User: How does a binder cover a surface where exposed nonpolar side chains lie among acidic ones? That is the problem at this site on endoribonuclease YbeY from Bacillus anthracis.

Target: MSLLIDFIDETEEVKEEYVNLIREILGKAAQMEKIEDGAELSVTFVDNERIREINRDYRDKDQPTDVISFAMEEMGEGEMEIVGVEMPRMLGDLIISIPRAKEQAEEYGHSFDRELGFLALHGFLHLLGYDHMTEEDEKEMFGRQKEILEAFGLGR

Starting minibinder: DKDEKKIIIYAIFLYFLQKFKKIVNDAKKALKGGSIEDILKDSLFQDRVSILLKTFIRRLLAV

Here is the predicted structure of the unmutated complex.
């Protein structure tokens, strides 16, 4: 039931209450997705310049964005075949732009904590393999996001 | 017992190597044929390796 989340705040602006909110939202998401105890991920908070550099270098898109996810479980099937030994999962890394989250909260008329929670949740589901490859996958992913946000009073 | 611990340790090493390989490959692709020095200087690579090493050490100490 518990995630191990490494938080790195390069902005030095993210208050503990927001870190705790993300912990709670992602913990609930992990429970609903039946993720085994001890799964790990990292969340790094950055400014727009930093996320633009990462987006340019790793995604070939020289522009700011709101969240980038680096899934660790793709193409690693061989390491999960060790019989008789349970290995906690390393899900990957999330990079979130704090200035972009603030801009989007204002643009959409949402609180900052709602926007931040949404970005973290969105990135987390991508680490688990939800994506936009099919209409069924997209619908399932958005349905999961809505369900979890509503549980925290952050739905529409 | 010692034999069970050895198996667990081997599994931890294998898992670490597989994840490290992925991190290296991601950086190599992102830098489009950059040198080893270019990869080592990449800040995202450094961060991801640091997190992976933290996990590796934590799991070894738990054995």
């Amino acid at each position: 039931m518990s995630l191990l989340i490494d938080f790195i705040d390069e902005t030095e602006e993210v208050k503990e209450e927001y870190v705790n909110l993300i912990r709670e939202i992602l913990g609930k998401a992990a429970q609903m997705e039946k993720i085994e105890d001890g799964a790990e991920l990292s969340v790094t908070f950055v400014d727009n310049e930093r996320i633009r550099e990462i987006n340019r270098d790793y995604r070939d898109k020289d522009q700011p964005t709101d969240v980038i996810s680096f899934a660790m479980e793709e193409m690693g099937e061989g390491e999960m075949e060790i019989v008789g030994v349970e290995m906690p999962r390393m899900l990957g890394d999330l990079i979130i732009s704090i200035p972009r989250a603030k801009e989007q909260a204002e643009e959409y008329g949402h609180s900052f904590d709602r926007e931040l929670g949404f970005l973290a949740l969105h990135g987390f589901l991508h680490l688990l393999g939800y994506d936009h490859m099919t209409e069924e996958d997209e619908k399932e992913m958005f349905g999961r996001q809505k369900e979890i946000l509503e549980a925290f009073g952050l739905g529409r | 017992d010692k034999d069970e611990k050895k198996i667990i340790i081997y599994a931890i090493f294998l898992y670490f190597l597989q994840k490290f390989k992925k991190i290296v490959n991601d950086a190599k692709k992102a830098l489009k044929g950059g040198s080893i020095e270019d990869i080592l200087k990449d800040s995202l690579f450094q961060d991801r390796v640091s997190i992976l090493l933290k996990t590796f050490i934590r799991r070894l100490l738990a054995v």

Reply: It has to bury nonpolar surface without stranding charges away from water. Here, binder helix 1 mostly meets target loops, while helix 3 crosses the strands. Every structure, gain, loss and tie described is a computational estimate rather than a measurement.

User: Binder A30, in helix 1, rests against target Y58. Binder R59, in helix 3, salt-bridges target E40 and hydrogen-bonds to the P88 backbone. Would the A30->W, R59->V mutant be preferred over the start?

Reply: No, neither is predicted to bind better, so the start remains the running best. W30 spreads over target R50, I54, D57 and Y58, while V59 touches target M87 and P88 but loses the polar links. A gain and a loss may cancel.

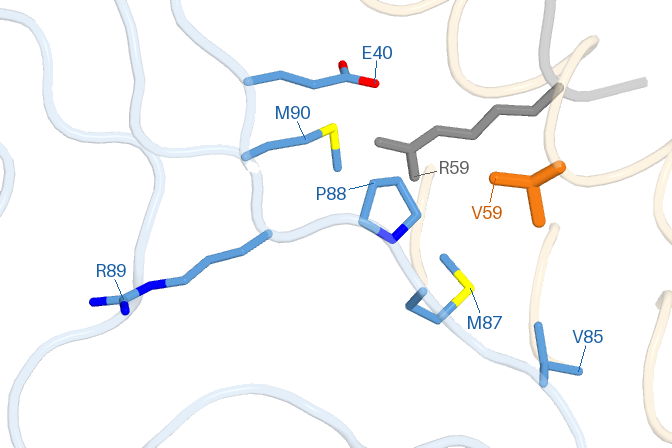
Binder R59->V near target E40, M87 and P88, with the old side chain gray, the new one orange and target residues blue. Each close-up shows one of several predicted models, with close polar atoms joined by dashes; the text follows the consensus of the predictions, so the two can differ.

User: Binder K19, in helix 1, contacts target M72, bonds to its backbone and pairs with E79. How would K19->H change the interaction?

Reply: The predicted binding is about the same. Histidine gives up both polar links and lies against target M72 and M90, where the packing may compensate. K19 stays.

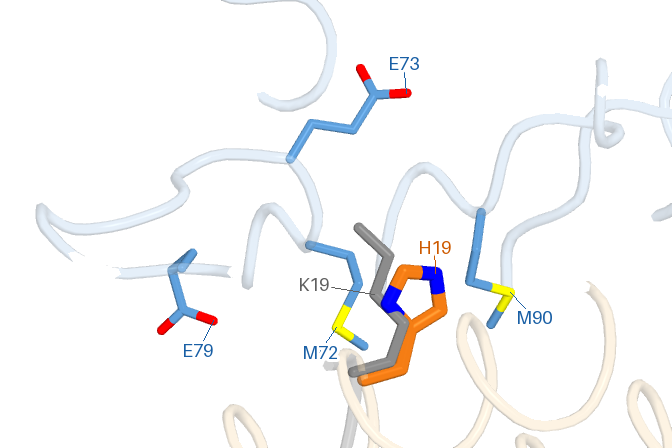
Binder K19->H beside target M72, E79 and M90.

User: Binder S43, at the start of helix 3, hydrogen-bonds to target R50. Is S43->P expected to enhance or reduce affinity?

Reply: It is expected to enhance it slightly, and this mutant becomes the running best. Proline trades the hydrogen bond for packing against target R50. Its rigid ring often suits a helix's first turn, which may help here.

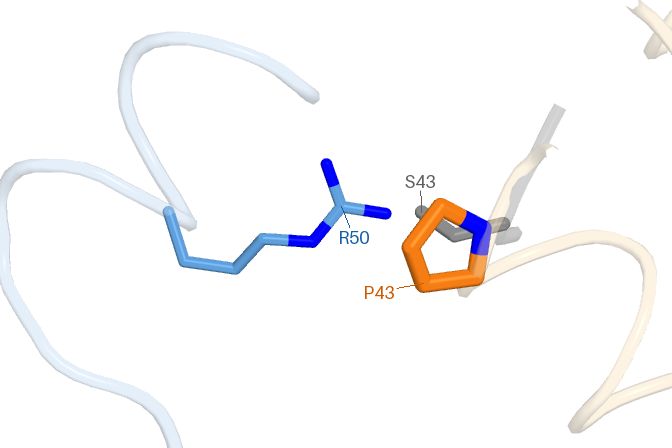
Binder S43->P next to target R50.

User: Binder R59 still holds target E40 and P88. Is the R59->H mutant a stronger or weaker binder?

Reply: Neither, it is modelled about on par, and R59 stays. Histidine hydrogen-bonds to target E40 and still touches P88, suggesting that this salt bridge is replaceable.

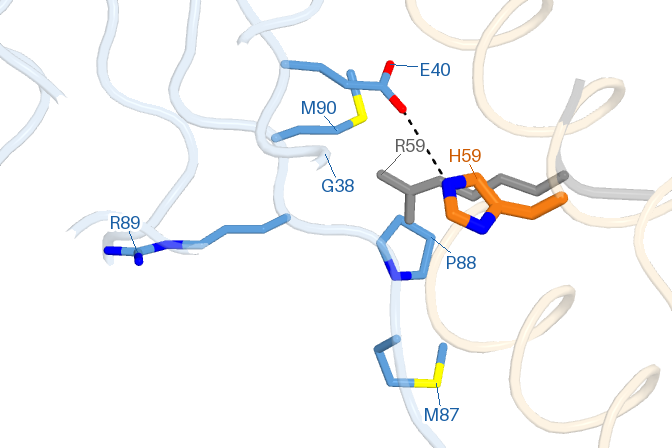
Binder R59->H with target E40 and P88.

User: Binder D47, in helix 3, touches target I8 and sits near the like charge of E10. Is D47->H an upgrade?

Reply: No, it is a predicted sideways move and is not kept. Histidine contacts target I8 and hydrogen-bonds to T44, but binder K54 loses its salt bridge to target D6. That loss may offset any relief from repulsion.

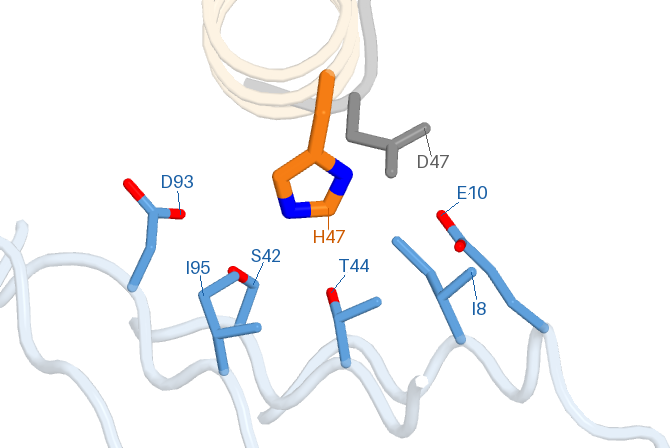
Binder D47->H among target I8, E10 and T44.

User: Binder A30 now lies against target D57 and Y58. Is A30->R likely to reinforce the interaction?

Reply: No, it is predicted to undermine it, so alanine stays. Arginine keeps both contacts and adds a hydrogen bond to the target Y58 backbone. Some packing is lost elsewhere, but the contacts do not clearly explain the decline.

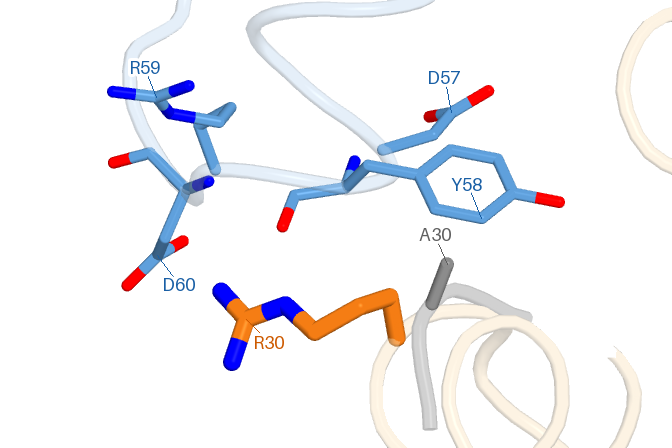
Binder A30->R beside target D57, Y58 and D60.

User: Binder V24, in helix 1, makes no lasting target contact, and D47 remains by target I8 and E10. Would the V24->I, D47->L mutant be preferred over the running best?

Reply: Yes, it is predicted to bind far better, and both replacements carry forward. L47 settles against target T44, binder L44 gains target I54, and I24 still has no consistent partner on the target. Leucine plausibly removes repulsion while suiting the strand surface better than polar histidine does. However, neither replacement is tested alone, so the credit cannot be divided.

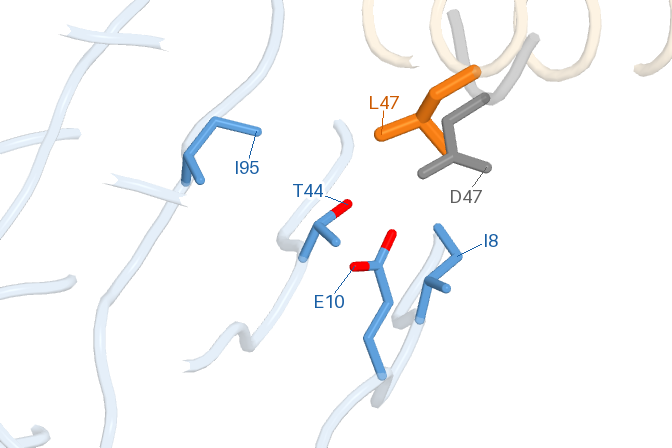
Binder D47->L facing target I8, E10, T44 and I95.

User: In helix 1, binder K22 touches target M72 and pairs with E74, while binder D26 grazes target Y58. How would K22->F with D26->E change the interaction?

Reply: Little change is predicted, and neither is kept. F22 meets target M72 and G76, perhaps making up for the lost salt bridge. E26 only brushes target Y58 and F70.

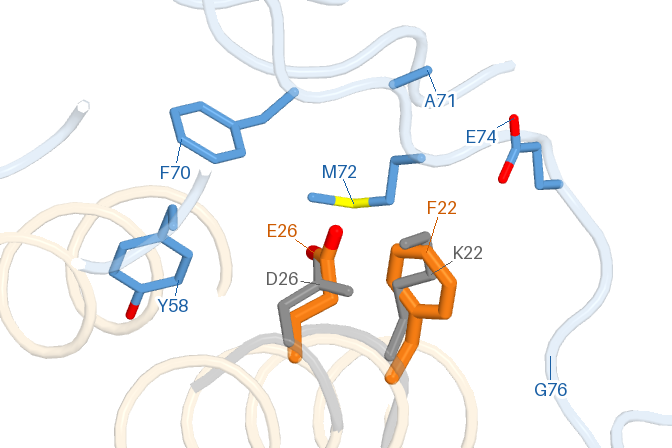
Binder K22->F and D26->E near target Y58, F70, M72 and E74.

User: Binder I7, early in helix 1, hardly reaches target V85. Is I7->K expected to enhance or reduce affinity?

Reply: It is expected to do neither, so isoleucine stays. Lysine also just skims target V85, suggesting that the position is too peripheral to matter much.

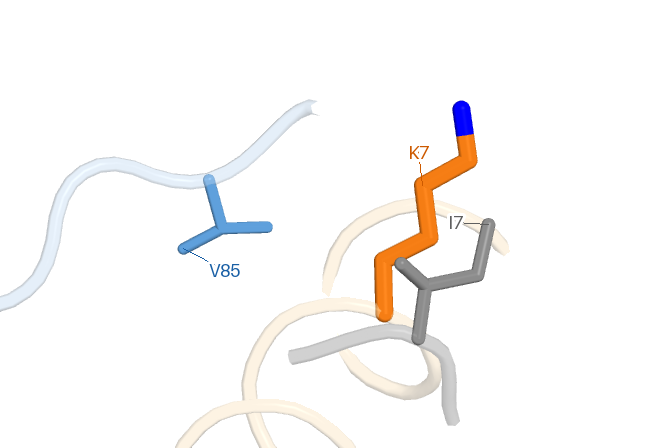
Binder I7->K near target V85.

User: Binder D26 skirts target Y58, and binder R59 engages target E40 and P88. Is the combined D26->E, R59->H mutant stronger or weaker?

Reply: Neither, its computed binding is about level, and the running best stands. E26 stays at the fringe of target Y58 and F70. H59 hydrogen-bonds to target E40 and retains P88, apparently an adequate substitute.

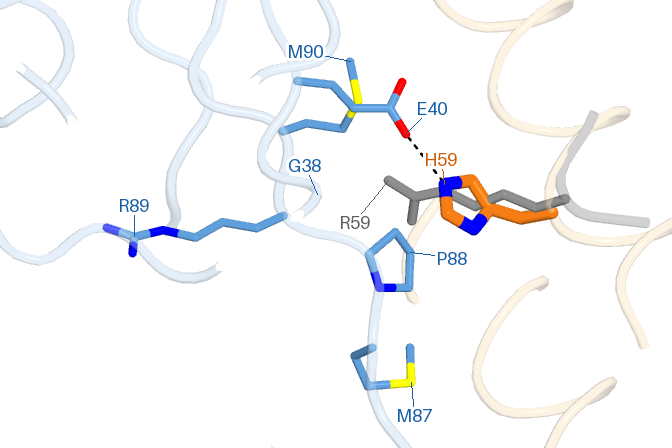
Binder R59->H alongside target E40 and P88.

User: Binder A30 contacts target D57 and Y58, while binder P43 now only grazes target R50. Is A30->M with P43->D an upgrade?

Reply: No, the prediction is a sideways move, and both are dropped. M30 has the same partners as alanine. D43 makes no salt bridge to target R50, possibly because aspartate is too short.

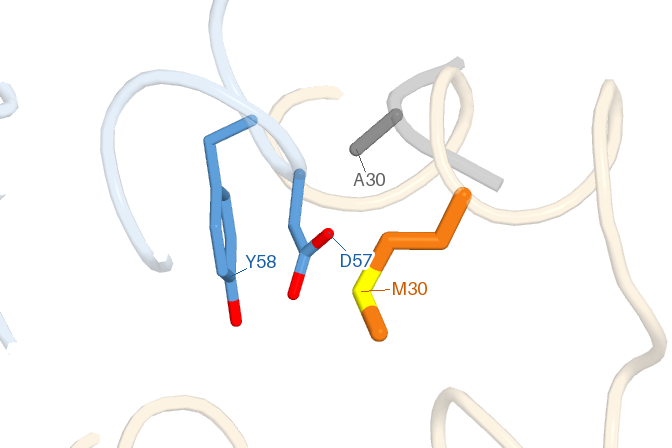
Binder A30->M against target D57 and Y58.

User: Binder P43 thus remains at the edge of target R50. Is P43->E likely to reinforce the interaction?

Reply: Yes, slight reinforcement is predicted, making this the running best. E43 forms a salt bridge with target R50. Glutamate is one methylene longer than aspartate, which probably supplies the reach.

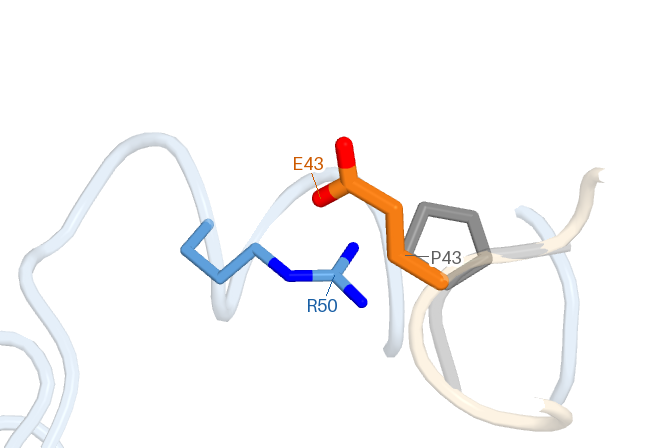
Binder P43->E beside target R50.

User: On this background, binder R59 still bonds to target E40 and the P88 backbone. Would the R59->H mutant be preferred now?

Reply: No, neither is predicted to bind better, and arginine stays. Histidine again hydrogen-bonds to target E40 and touches P88. Binder R58 also pairs with that glutamate, which may make a second positive charge dispensable.

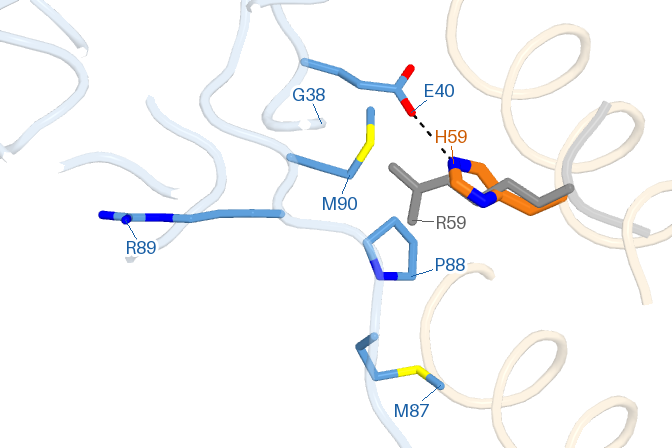
Binder R59->H near target E40, P88 and M90.

User: Binder A27, in helix 1, makes only glancing contact with target Y58. How would A27->Y change the interaction?

Reply: It is predicted to weaken it, so A27 stays. Tyrosine does pack against target Y58, but binder A30 loses that contact, binder E43 loses its bridge to target R50, and binder L47 leaves target T44. The bulky ring may shift the binder out of position.

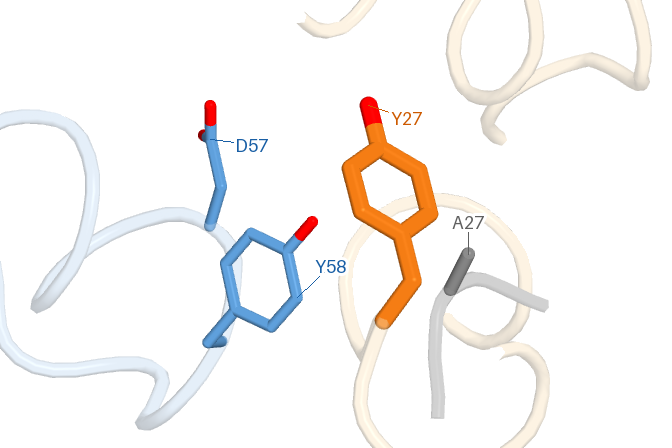
Binder A27->Y next to target D57 and Y58.

User: Binder T55, in helix 3, hydrogen-bonds to target E40 and touches M90. Is T55->K expected to enhance or reduce affinity?

Reply: It is expected to reduce it, and T55 stays. Lysine gains salt bridges to target D6 and E40, yet binder Y15 and K19 lose their hydrogen bonds to the target backbone at M90 and M72. Accommodating the longer side chain may cost more than the charge pairs return.

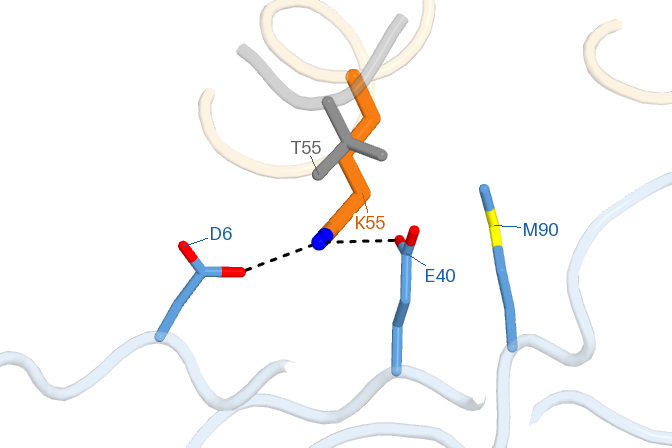
Binder T55->K among target D6, E40 and M90.

User: Binder K22 lies on target M72 and salt-bridges E74. Is the K22->Y mutant stronger or weaker?

Reply: Neither, it is modelled about on par and is not kept. Tyrosine contacts target M72, E73, E74 and E79, hydrogen-bonding to E79 and the E74 backbone. Meanwhile binder E43 and L47 lose their links to target R50 and I8, which may cancel the gain.

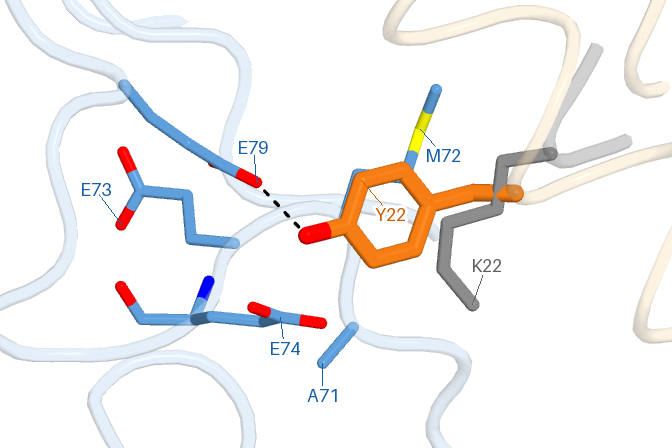
Binder K22->Y with target M72, E73, E74 and E79.

User: Which design comes out best, and what does this target want from a binder?

Reply: The overall best is: DKDEKKIIIYAIFLYFLQKFKKIINDAKKALKGGSIEDILKDELFQLRVSILLKTFIRRLLAV

It carries V24->I, S43->E and D47->L. It is predicted to bind far better than the start, and its interface is modelled with confidence.

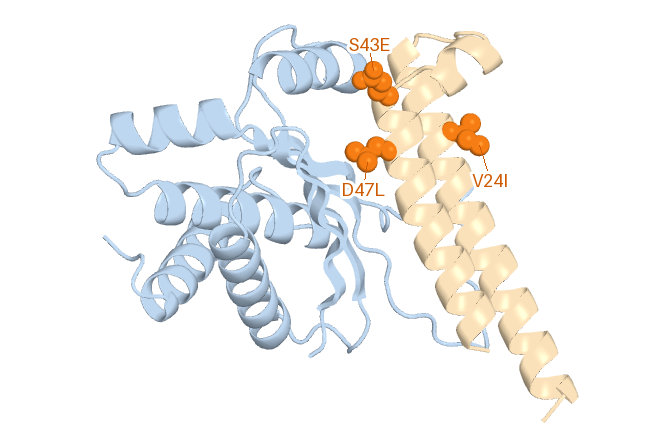
The whole final complex, with the target pale blue, the binder pale orange and side chains that differ from the start as orange spheres.

The predictions favor a nonpolar stripe on helix 3, with binder L44 on target I54, Y58 and F70, binder L47 on target I8 and T44, and binder I51 on target I8 and S42. Leucine is favored over an acid at 47, though its large gain comes together with I24.

Complementary charges surround the stripe: binder E43, R48, K54 and R58 pair with target R50, D93, D6 and E40, respectively. On helix 1, binder Y15 covers target I82, M87 and M90, while binder K19 and I23 hold target M72. Many of these positions are never varied, so their roles rest on modelled contacts alone.

Binder positions 7, 19, 22 and 59 tolerate the replacements tried without improving. The predictions favor keeping small side chains at 27 and 55, avoiding tyrosine and lysine there, respectively. They also disfavor arginine at 30, although tryptophan and methionine are tolerated there in paired mutants. Each of these disfavored replacements adds local interactions, so a new contact is best judged by what happens across the whole interface.